# Reshaping a nanobody against a DUF2533 family protein

The target is a DUF2533 family protein from Paenibacillus, possibly a single domain of it: MNVHEAITKHTQKQHAHLERFMELENERELAIEQAVALCAAGLPFNVEPINAATARINSHAQKGISPTRVFVTEEMLREFAKSKR

The starting binder is a nanobody, numbered sequentially along its chain like the target: QVQLVESGGGLVQAGGSLRLSCAASGNIFRIVWAGWYRQTPGSQRELVATINLQYENKAGNTNYVDSVKGRFTISGDNAKNTVYLQMSSLKPEDTAVYYCNLMLSDRLGIRSRFYWGQGTQVTVSS

Predicted starting complex, target first:
């Protein structure tokens, strides 16, 4: 592997890692939106889809330069749905 | 209601230094991750440096592309809601528009969003 190829692969790997993180974060955001909508409507909601995405994000973060996310409880979601940020 | 203000760009001779700043204002709690990118006309934005502020004072919380290692330093200051890129030993090939990308967390840490700055021009003359 020549120096140019090594530098190109390293840069592309970092970009791909961050792109994959953004995809996983978008999945988590969608799950949050769905859970918040149900919670705000007084309907049964489930935090498990949020936490499944969180687990994938955290597993991904072990391999590179992307951030981690916290696991969410029902209490945390209720508080989030009641408050504006 | 979040605004990013980038500053510190400009014209500098090769071998010189600049310090870029990216300050967040509005309804934010903290910066948890940041990246600096740069772009020349006709090209896609390329990553320059990242910092994971979730792991302050830990080895490996920063990362740099090879072309800037040893010359650029990324840092963050949540007391000022600001991220910096210290650029030293600048070369003409560092000429680009530099963009900050900040991941800002809410108070509970449940939701975070990415924001992009509008860019600041850095021009390095030979």
């Amino acid at each position: 592997m020549n120096v140019h190829e090594a530098i190109t692969k390293h840069t592309q790997k970092q970009h791909a890692h961050l792109e994959r993180f953004m995809e996983l974060e978008n999945e988590r955001e969608l799950a949050i939106e769905q859970a918040v909508a149900l919670c705000a409507a007084g309907l049964p909601f489930n935090v498990e889809p949020i936490n499944a995405a969180t687990a994938r994000i955290n597993s991904h973060a072990q391999k590179g330069i992307s951030p981690t996310r916290v696991f969410v409880t029902e209490e945390m979601l209720r508080e989030f749905a009641k408050s504006k940020r | 209601q979040v605004q990013l203000v980038e500053s510190g760009g400009g014209l500098v001779q090769a071998g010189g230094s600049l310090r870029l700043s990216c300050a967040a204002s509005g309804n934010i709690f903290r910066i948890v991750w940041a990246g600096w990118y740069r772009q020349t006309p006709g090209s896609q934005r390329e990553l320059v440096a990242t910092i994971n502020l979730q792991y302050e004072n830990k080895a490996g919380n920063t990362n740099y592309v090879d072309s800037v290692k040893g010359r650029f330093t990324i840092s963050g200051d949540n007391a000022k809601n600001t991220v910096y890129l210290q650029m030293s030993s600048l070369k003409p090939e560092d000429t680009a528009v530099y963009y900050c990308n900040l991941m800002l967390s809410d108070r509970l840490g449940i939701r975070s969003r990415f924001y992009w700055g509008q860019g600041t021009q850095v021009t390095v003359s030979s």

All structures here, and all judgments of whether binding rises, falls or holds, are computed rather than measured.

## Around the target's P67

The first candidate carries W33Y in the binder's CDR1. Predicted binding is diminished by it. The tryptophan rests against target L18 and P67 and hydrogen-bonds to the backbone of target I65. With tyrosine, the binder finds no reliable placement. A polar hydroxyl may sit badly on this largely hydrophobic patch.

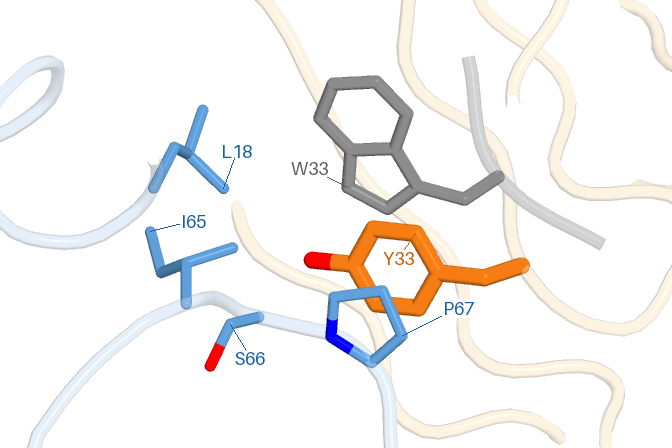
W33Y near target L18, I65, S66 and P67, with the old side chain in gray, the new one in orange and target residues in blue. The close-ups each come from a single predicted structure, whose polar contacts are dashed; the discussion ignores those that don't recur across predictions.

Next comes M103T in CDR3. Predicted affinity for the target worsens. Methionine lies against target F21, P67 and R69, whereas the threonine candidate has no dependable bound arrangement. A short, branched, polar side chain probably cannot follow the surface that the long, flexible methionine covers.

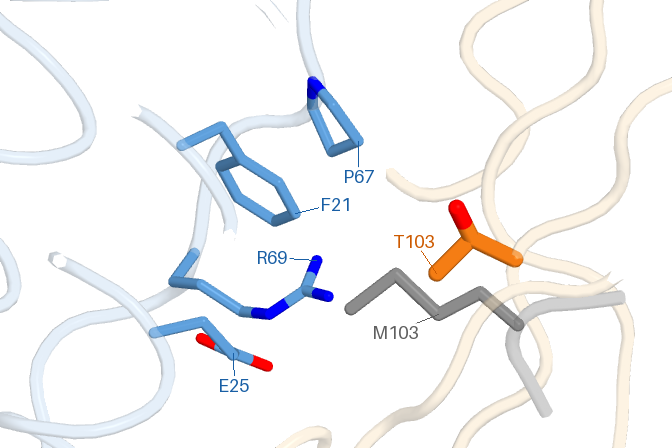
M103T beside target F21, E25, P67 and R69.

Calculations indicate that N52F, in CDR2, strongly disfavors complex formation. The asparagine only grazes target S66 and P67, yet with phenylalanine the complex cannot be modelled with any certainty. Light contact need not mean spare room, and the ring may crowd this target loop.

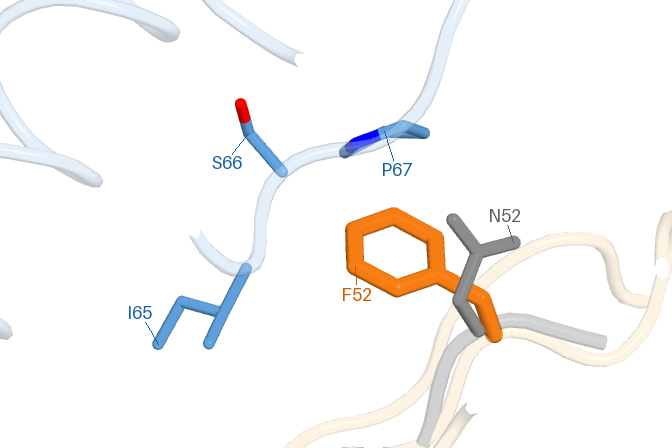
N52F, with the variant laid onto the earlier design's pose, near target I65, S66 and P67.

The predicted binding call for Y55N, also in CDR2, is a gain. The tyrosine just brushes target T68, and the asparagine makes no lasting contact. Elsewhere, binder Q54 stops packing against target P67, and binder R111 comes near the similarly charged target K84. These shifts do not explain the improvement. The Y55N candidate becomes the current lead.

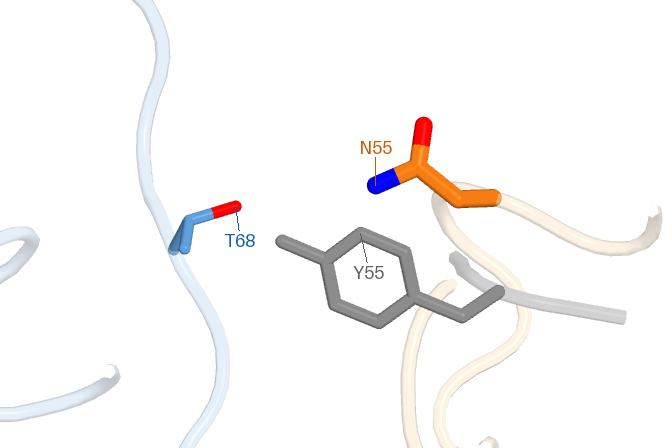
Y55N next to target T68.

## CDR3 and the target's helices

Here L108V is examined. Modelled binding is weakened by it. Leucine sits against target E79 and F80. Valine keeps that packing and adds target M76, while binder I110 picks up target I32 and L77. The contacts leave the decline unexplained, and they show that touching more residues does not guarantee a better fit.

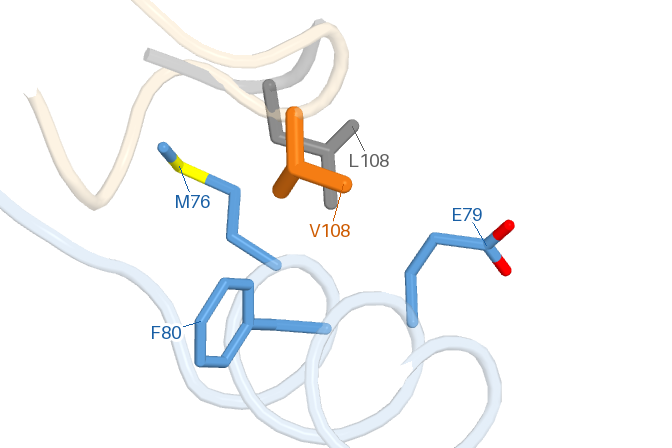
L108V against target M76, E79 and F80.

The next replacement is D106E. Expected affinity is roughly maintained. Both acidic side chains lean on target F80. Binder R113 loses a salt bridge to target E29, but binder R111 is no longer close to the positive target K84, so the two effects may cancel. The current lead keeps its aspartate.

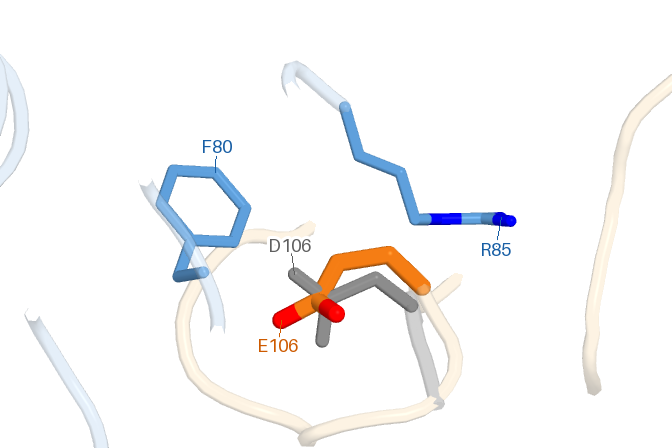
D106E near target F80 and R85.

By calculation, S112F heavily disfavors the complex. The serine hydrogen-bonds to target R69, and with phenylalanine no trustworthy binding mode emerges. The replacement removes the hydroxyl and puts a large nonpolar ring among charged target residues, and either change could be responsible.

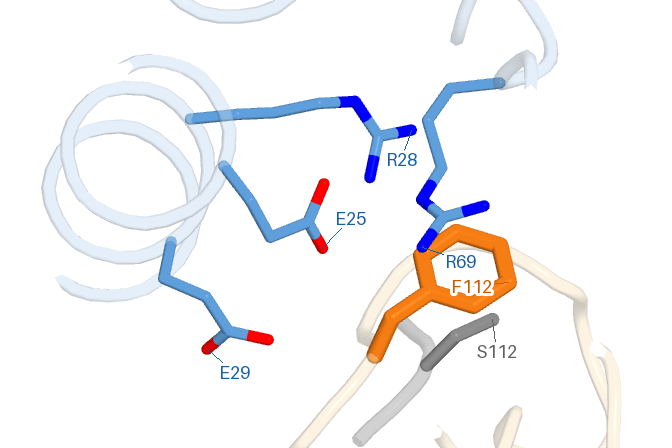
S112F among target E25, R28, E29 and R69.

For M103W, the computed binding call is a large loss. Methionine's packing against target F21, P67 and R69 gives way to an uncertain placement of the binder. With both smaller threonine and larger tryptophan faring poorly, this site appears to select for shape and flexibility, which a rigid indole ring lacks.

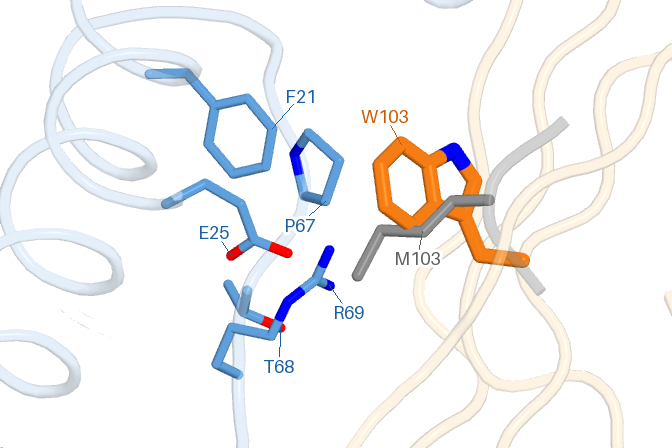
M103W with target F21, E25, P67, T68 and R69.

## CDR2 and the target's loop

Here the candidate is Q54I. Predicted binding is reduced by it. Glutamine hydrogen-bonds to both the backbone and side chain of target T68, while isoleucine can only rest against that residue. Binder T50 and I110 gain packing on target I65 and I32, respectively. However, binder L47 loses its hold on target H15 and L18, and the I110 backbone loses its hydrogen bond to target R69. Nonpolar contact seems a poor substitute for the glutamine's amide.

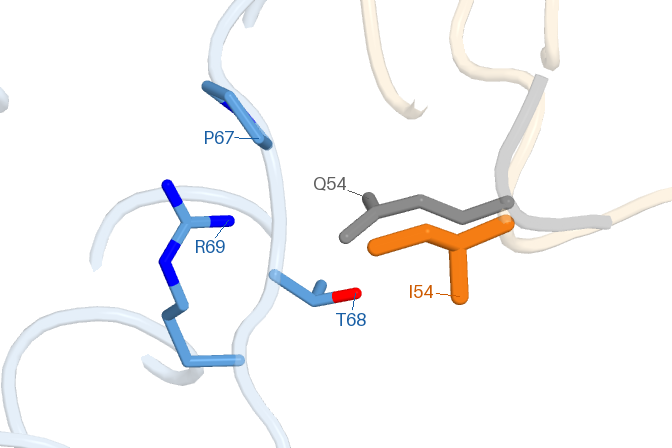
Q54I beside target P67, T68 and R69.

Now comes T50W. Modelled affinity worsens sharply. Threonine makes only glancing contact with target I65, and tryptophan packs against it fully. Meanwhile, binder W33 loses its hydrogen bond to the I65 backbone, and framework residue L47 loses its packing on target Q14 and its backbone hydrogen bond to target H15. The large ring probably wedges these neighbors away from their partners.

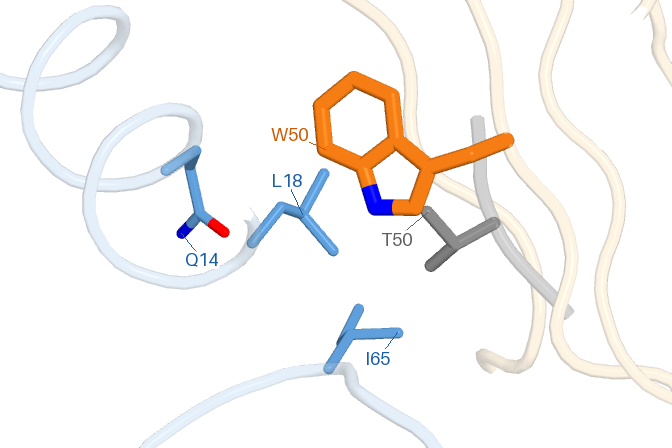
T50W near target Q14, L18 and I65.

## CDR1 and the flanks of CDR3

Calculations indicate that I28V, in the binder's CDR1, is about neutral toward complex formation. Neither side chain stays in contact with the target, although framework residue N63 gains a hydrogen bond to target Q14. Trimming a carbon away from the interface plausibly matters little, and the replacement is not carried forward.

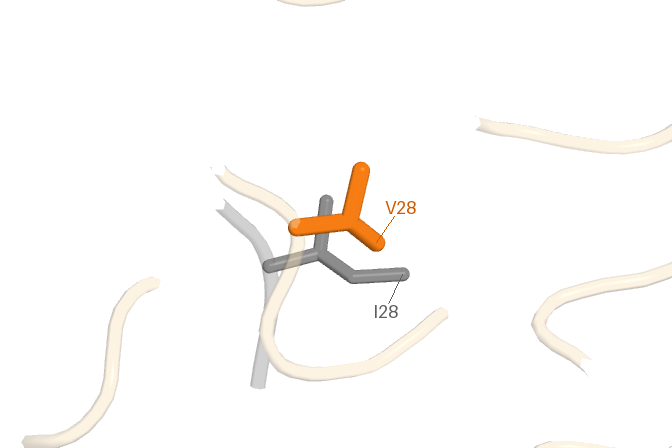
I28V, with no target residue close enough to be drawn.

The predicted binding call for R113Q in CDR3 is a loss. Arginine forms a salt bridge with target E29, while neutral glutamine finds no stable partner. The positive charge probably helps beside this acidic stretch of helix. D106E gives up the same bridge at no clear cost, but it also relieves a possible repulsion.

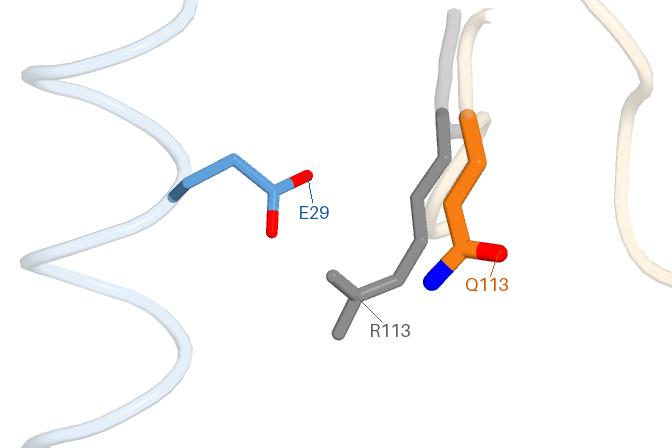
R113Q next to target E29.

Here W33L is examined. Computed binding is enhanced by it. Leucine keeps the tryptophan's contact with target P67, trades target L18 for F21 and gives up the hydrogen bond to the target I65 backbone. In CDR2, T50 now packs on target L18, N52 hydrogen-bonds to the backbone of target S66, and Q54 returns to P67. Binder L47 and Q54 lose hydrogen bonds to target H15 and the T68 side chain, respectively, and D106 eases off target F80.

A compact, wholly nonpolar side chain may let CDR2 settle against the target in a way that neither tryptophan nor tyrosine allows. The current lead now carries W33L/Y55N.

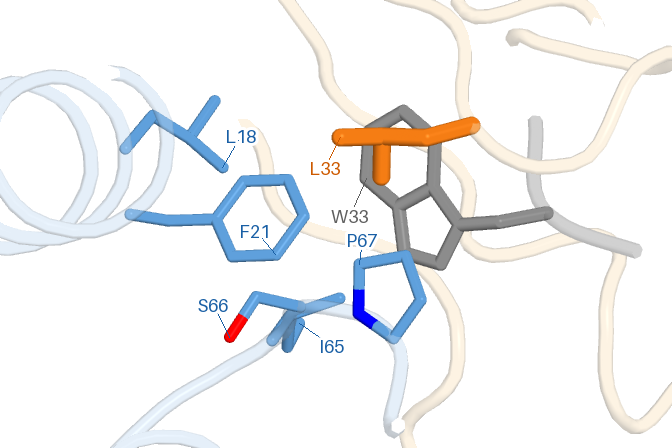
W33L among target L18, F21, I65, S66 and P67.

Next is D106N. Predicted affinity worsens greatly. Aspartate only skims target F80, and asparagine skims F80 and R85. Binder Q54 and G109 gain hydrogen bonds to target T68 and R69, respectively, but I110 loses its backbone bond to R69. Binder L47 also leaves target L18, and R111 leaves target I32. Since glutamate is tolerated in an earlier lead, the negative charge probably matters, perhaps by organizing the arginine-rich CDR3.

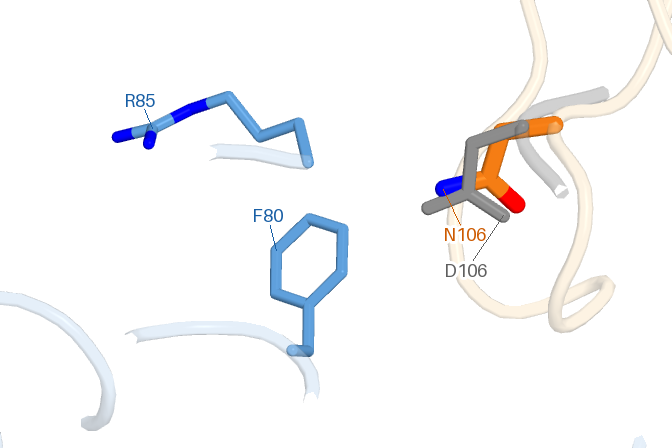
D106N near target F80 and R85.

## Around the target's T68 and R69

According to the calculations, Q54E disfavors complex formation. Glutamate keeps the packing on target P67 and the hydrogen bond to the target T68 backbone, and adds packing and a side-chain bond at T68. Binder T50 also reaches target Q14. In CDR3, however, the I110 backbone loses its hydrogen bond to target R69, and S112 loses its bond to target E25. As with isoleucine here, the cost may lie partly in disturbing distant contacts.

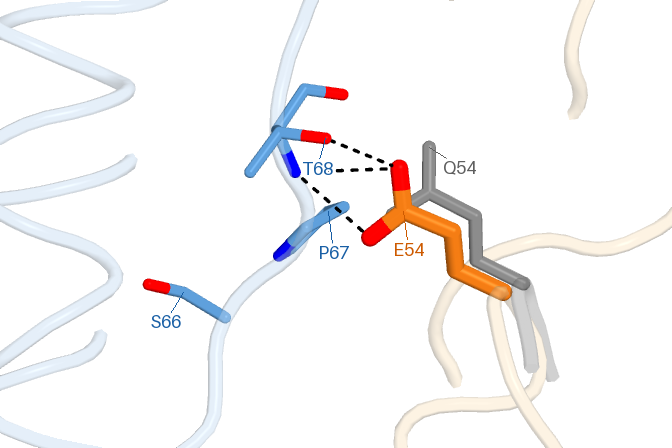
Q54E beside target S66, P67 and T68.

For M103L, the modelled binding call is a loss. In the current lead, methionine spans target F21, E25, P67 and R69, but leucine reaches only F21. Binder I110 and S112 lose their hydrogen bonds to target R69 and E25, respectively, and R111 slips off target I32. Leucine is similar in size and hydrophobicity, so methionine's advantage probably comes from its unbranched reach.

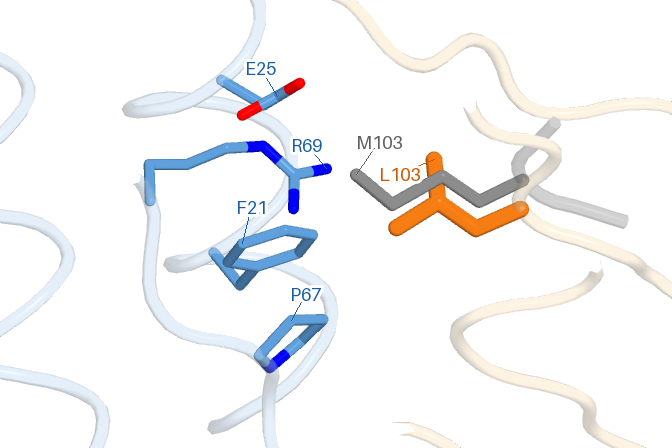
M103L with target F21, E25, P67 and R69.

Here N52F is examined again, now alongside W33L/Y55N. Predicted binding is severely diminished by it. In this lead, asparagine hydrogen-bonds to the backbone of target S66, which phenylalanine's side chain cannot do. The binder once more lacks a reliable placement, suggesting that the smaller residue at position 33 has not made room for a ring here.

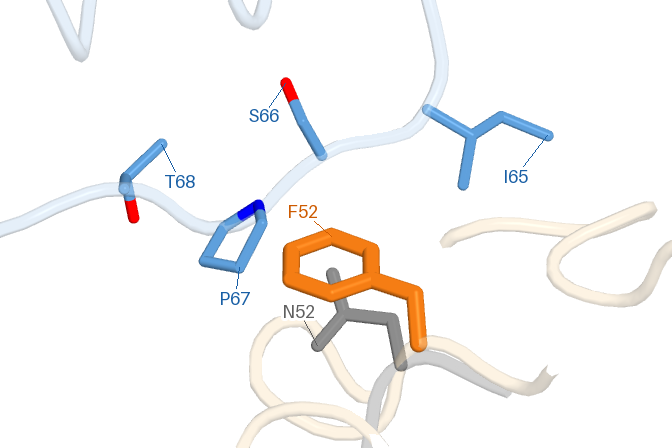
N52F near target I65, S66, P67 and T68.

The next candidate carries R111G in CDR3. Expected affinity improves. Arginine packs against target E29, I32 and F80 and forms salt bridges with target E29 and E33. Glycine gives all this up and makes a backbone hydrogen bond to target R69. Binder S112 loses its own bond to R69, while D106 and L108 gain packing on target F80 and E79, respectively. Glycine's small size and flexibility may let the loop seat more closely, outweighing the lost salt bridges. This candidate becomes the current lead.

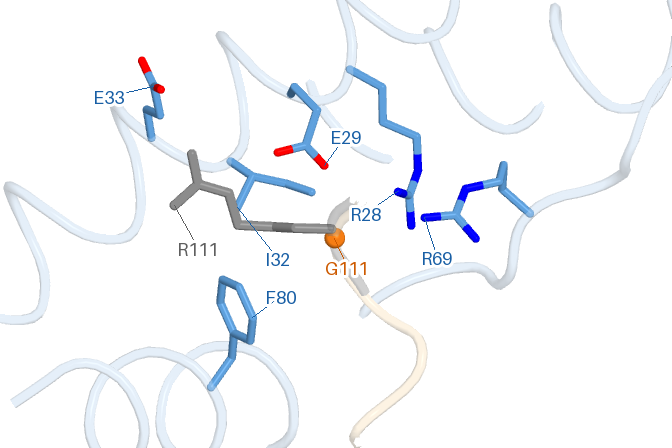
R111G among target R28, E29, I32, E33, R69 and F80.

## What this target wants from a binder

The best design overall carries W33L/Y55N/R111G. It is predicted to bind far better than the starting nanobody, and its interface is modelled with confidence.

Its sequence is: QVQLVESGGGLVQAGGSLRLSCAASGNIFRIVLAGWYRQTPGSQRELVATINLQNENKAGNTNYVDSVKGRFTISGDNAKNTVYLQMSSLKPEDTAVYYCNLMLSDRLGIGSRFYWGQGTQVTVSS

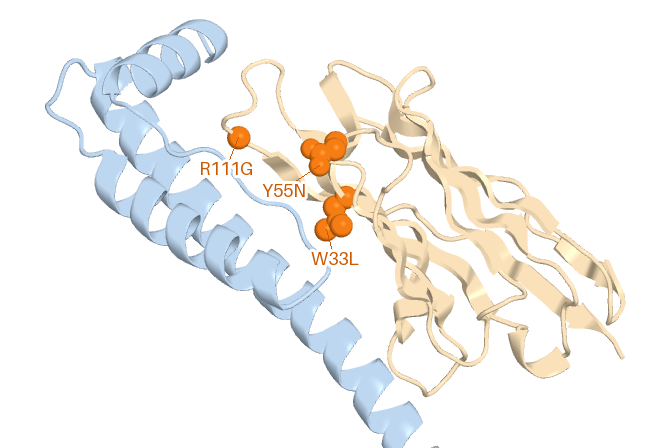
The whole final complex, with the target in pale blue, the binder in pale orange and the side chains that differ from the start as orange spheres.

The predictions favor well-fitted nonpolar side chains over the target's L18, F21 and P67. Binder L33 covers F21 and P67, while T50 and L47 cover L18. Binder M103 and F114 also meet F21, and methionine fares better at 103 than any alternative tried. Toward target M76, E79 and F80, binder L108 and I110 supply further packing, with leucine preferred over valine at 108.

Along the target's loop, the predictions favor neutral amides: binder N52 bonds to the S66 backbone and Q54 to T68. Target R69 is held by the backbone of binder I110 and G111, and the small, polar S112 bonds to target E25. An acidic residue at binder position 106 is favored, as is arginine at 113, although that preference comes from an earlier lead.

The modelled results argue against bulky rings at binder positions 50, 52, 103 and 112, tyrosine at 33, and removing the charge at 106. Every retained replacement makes a side chain smaller. For this nanobody, the predictions appear to favor giving the loops room to settle on the target over adding contacts at any single position.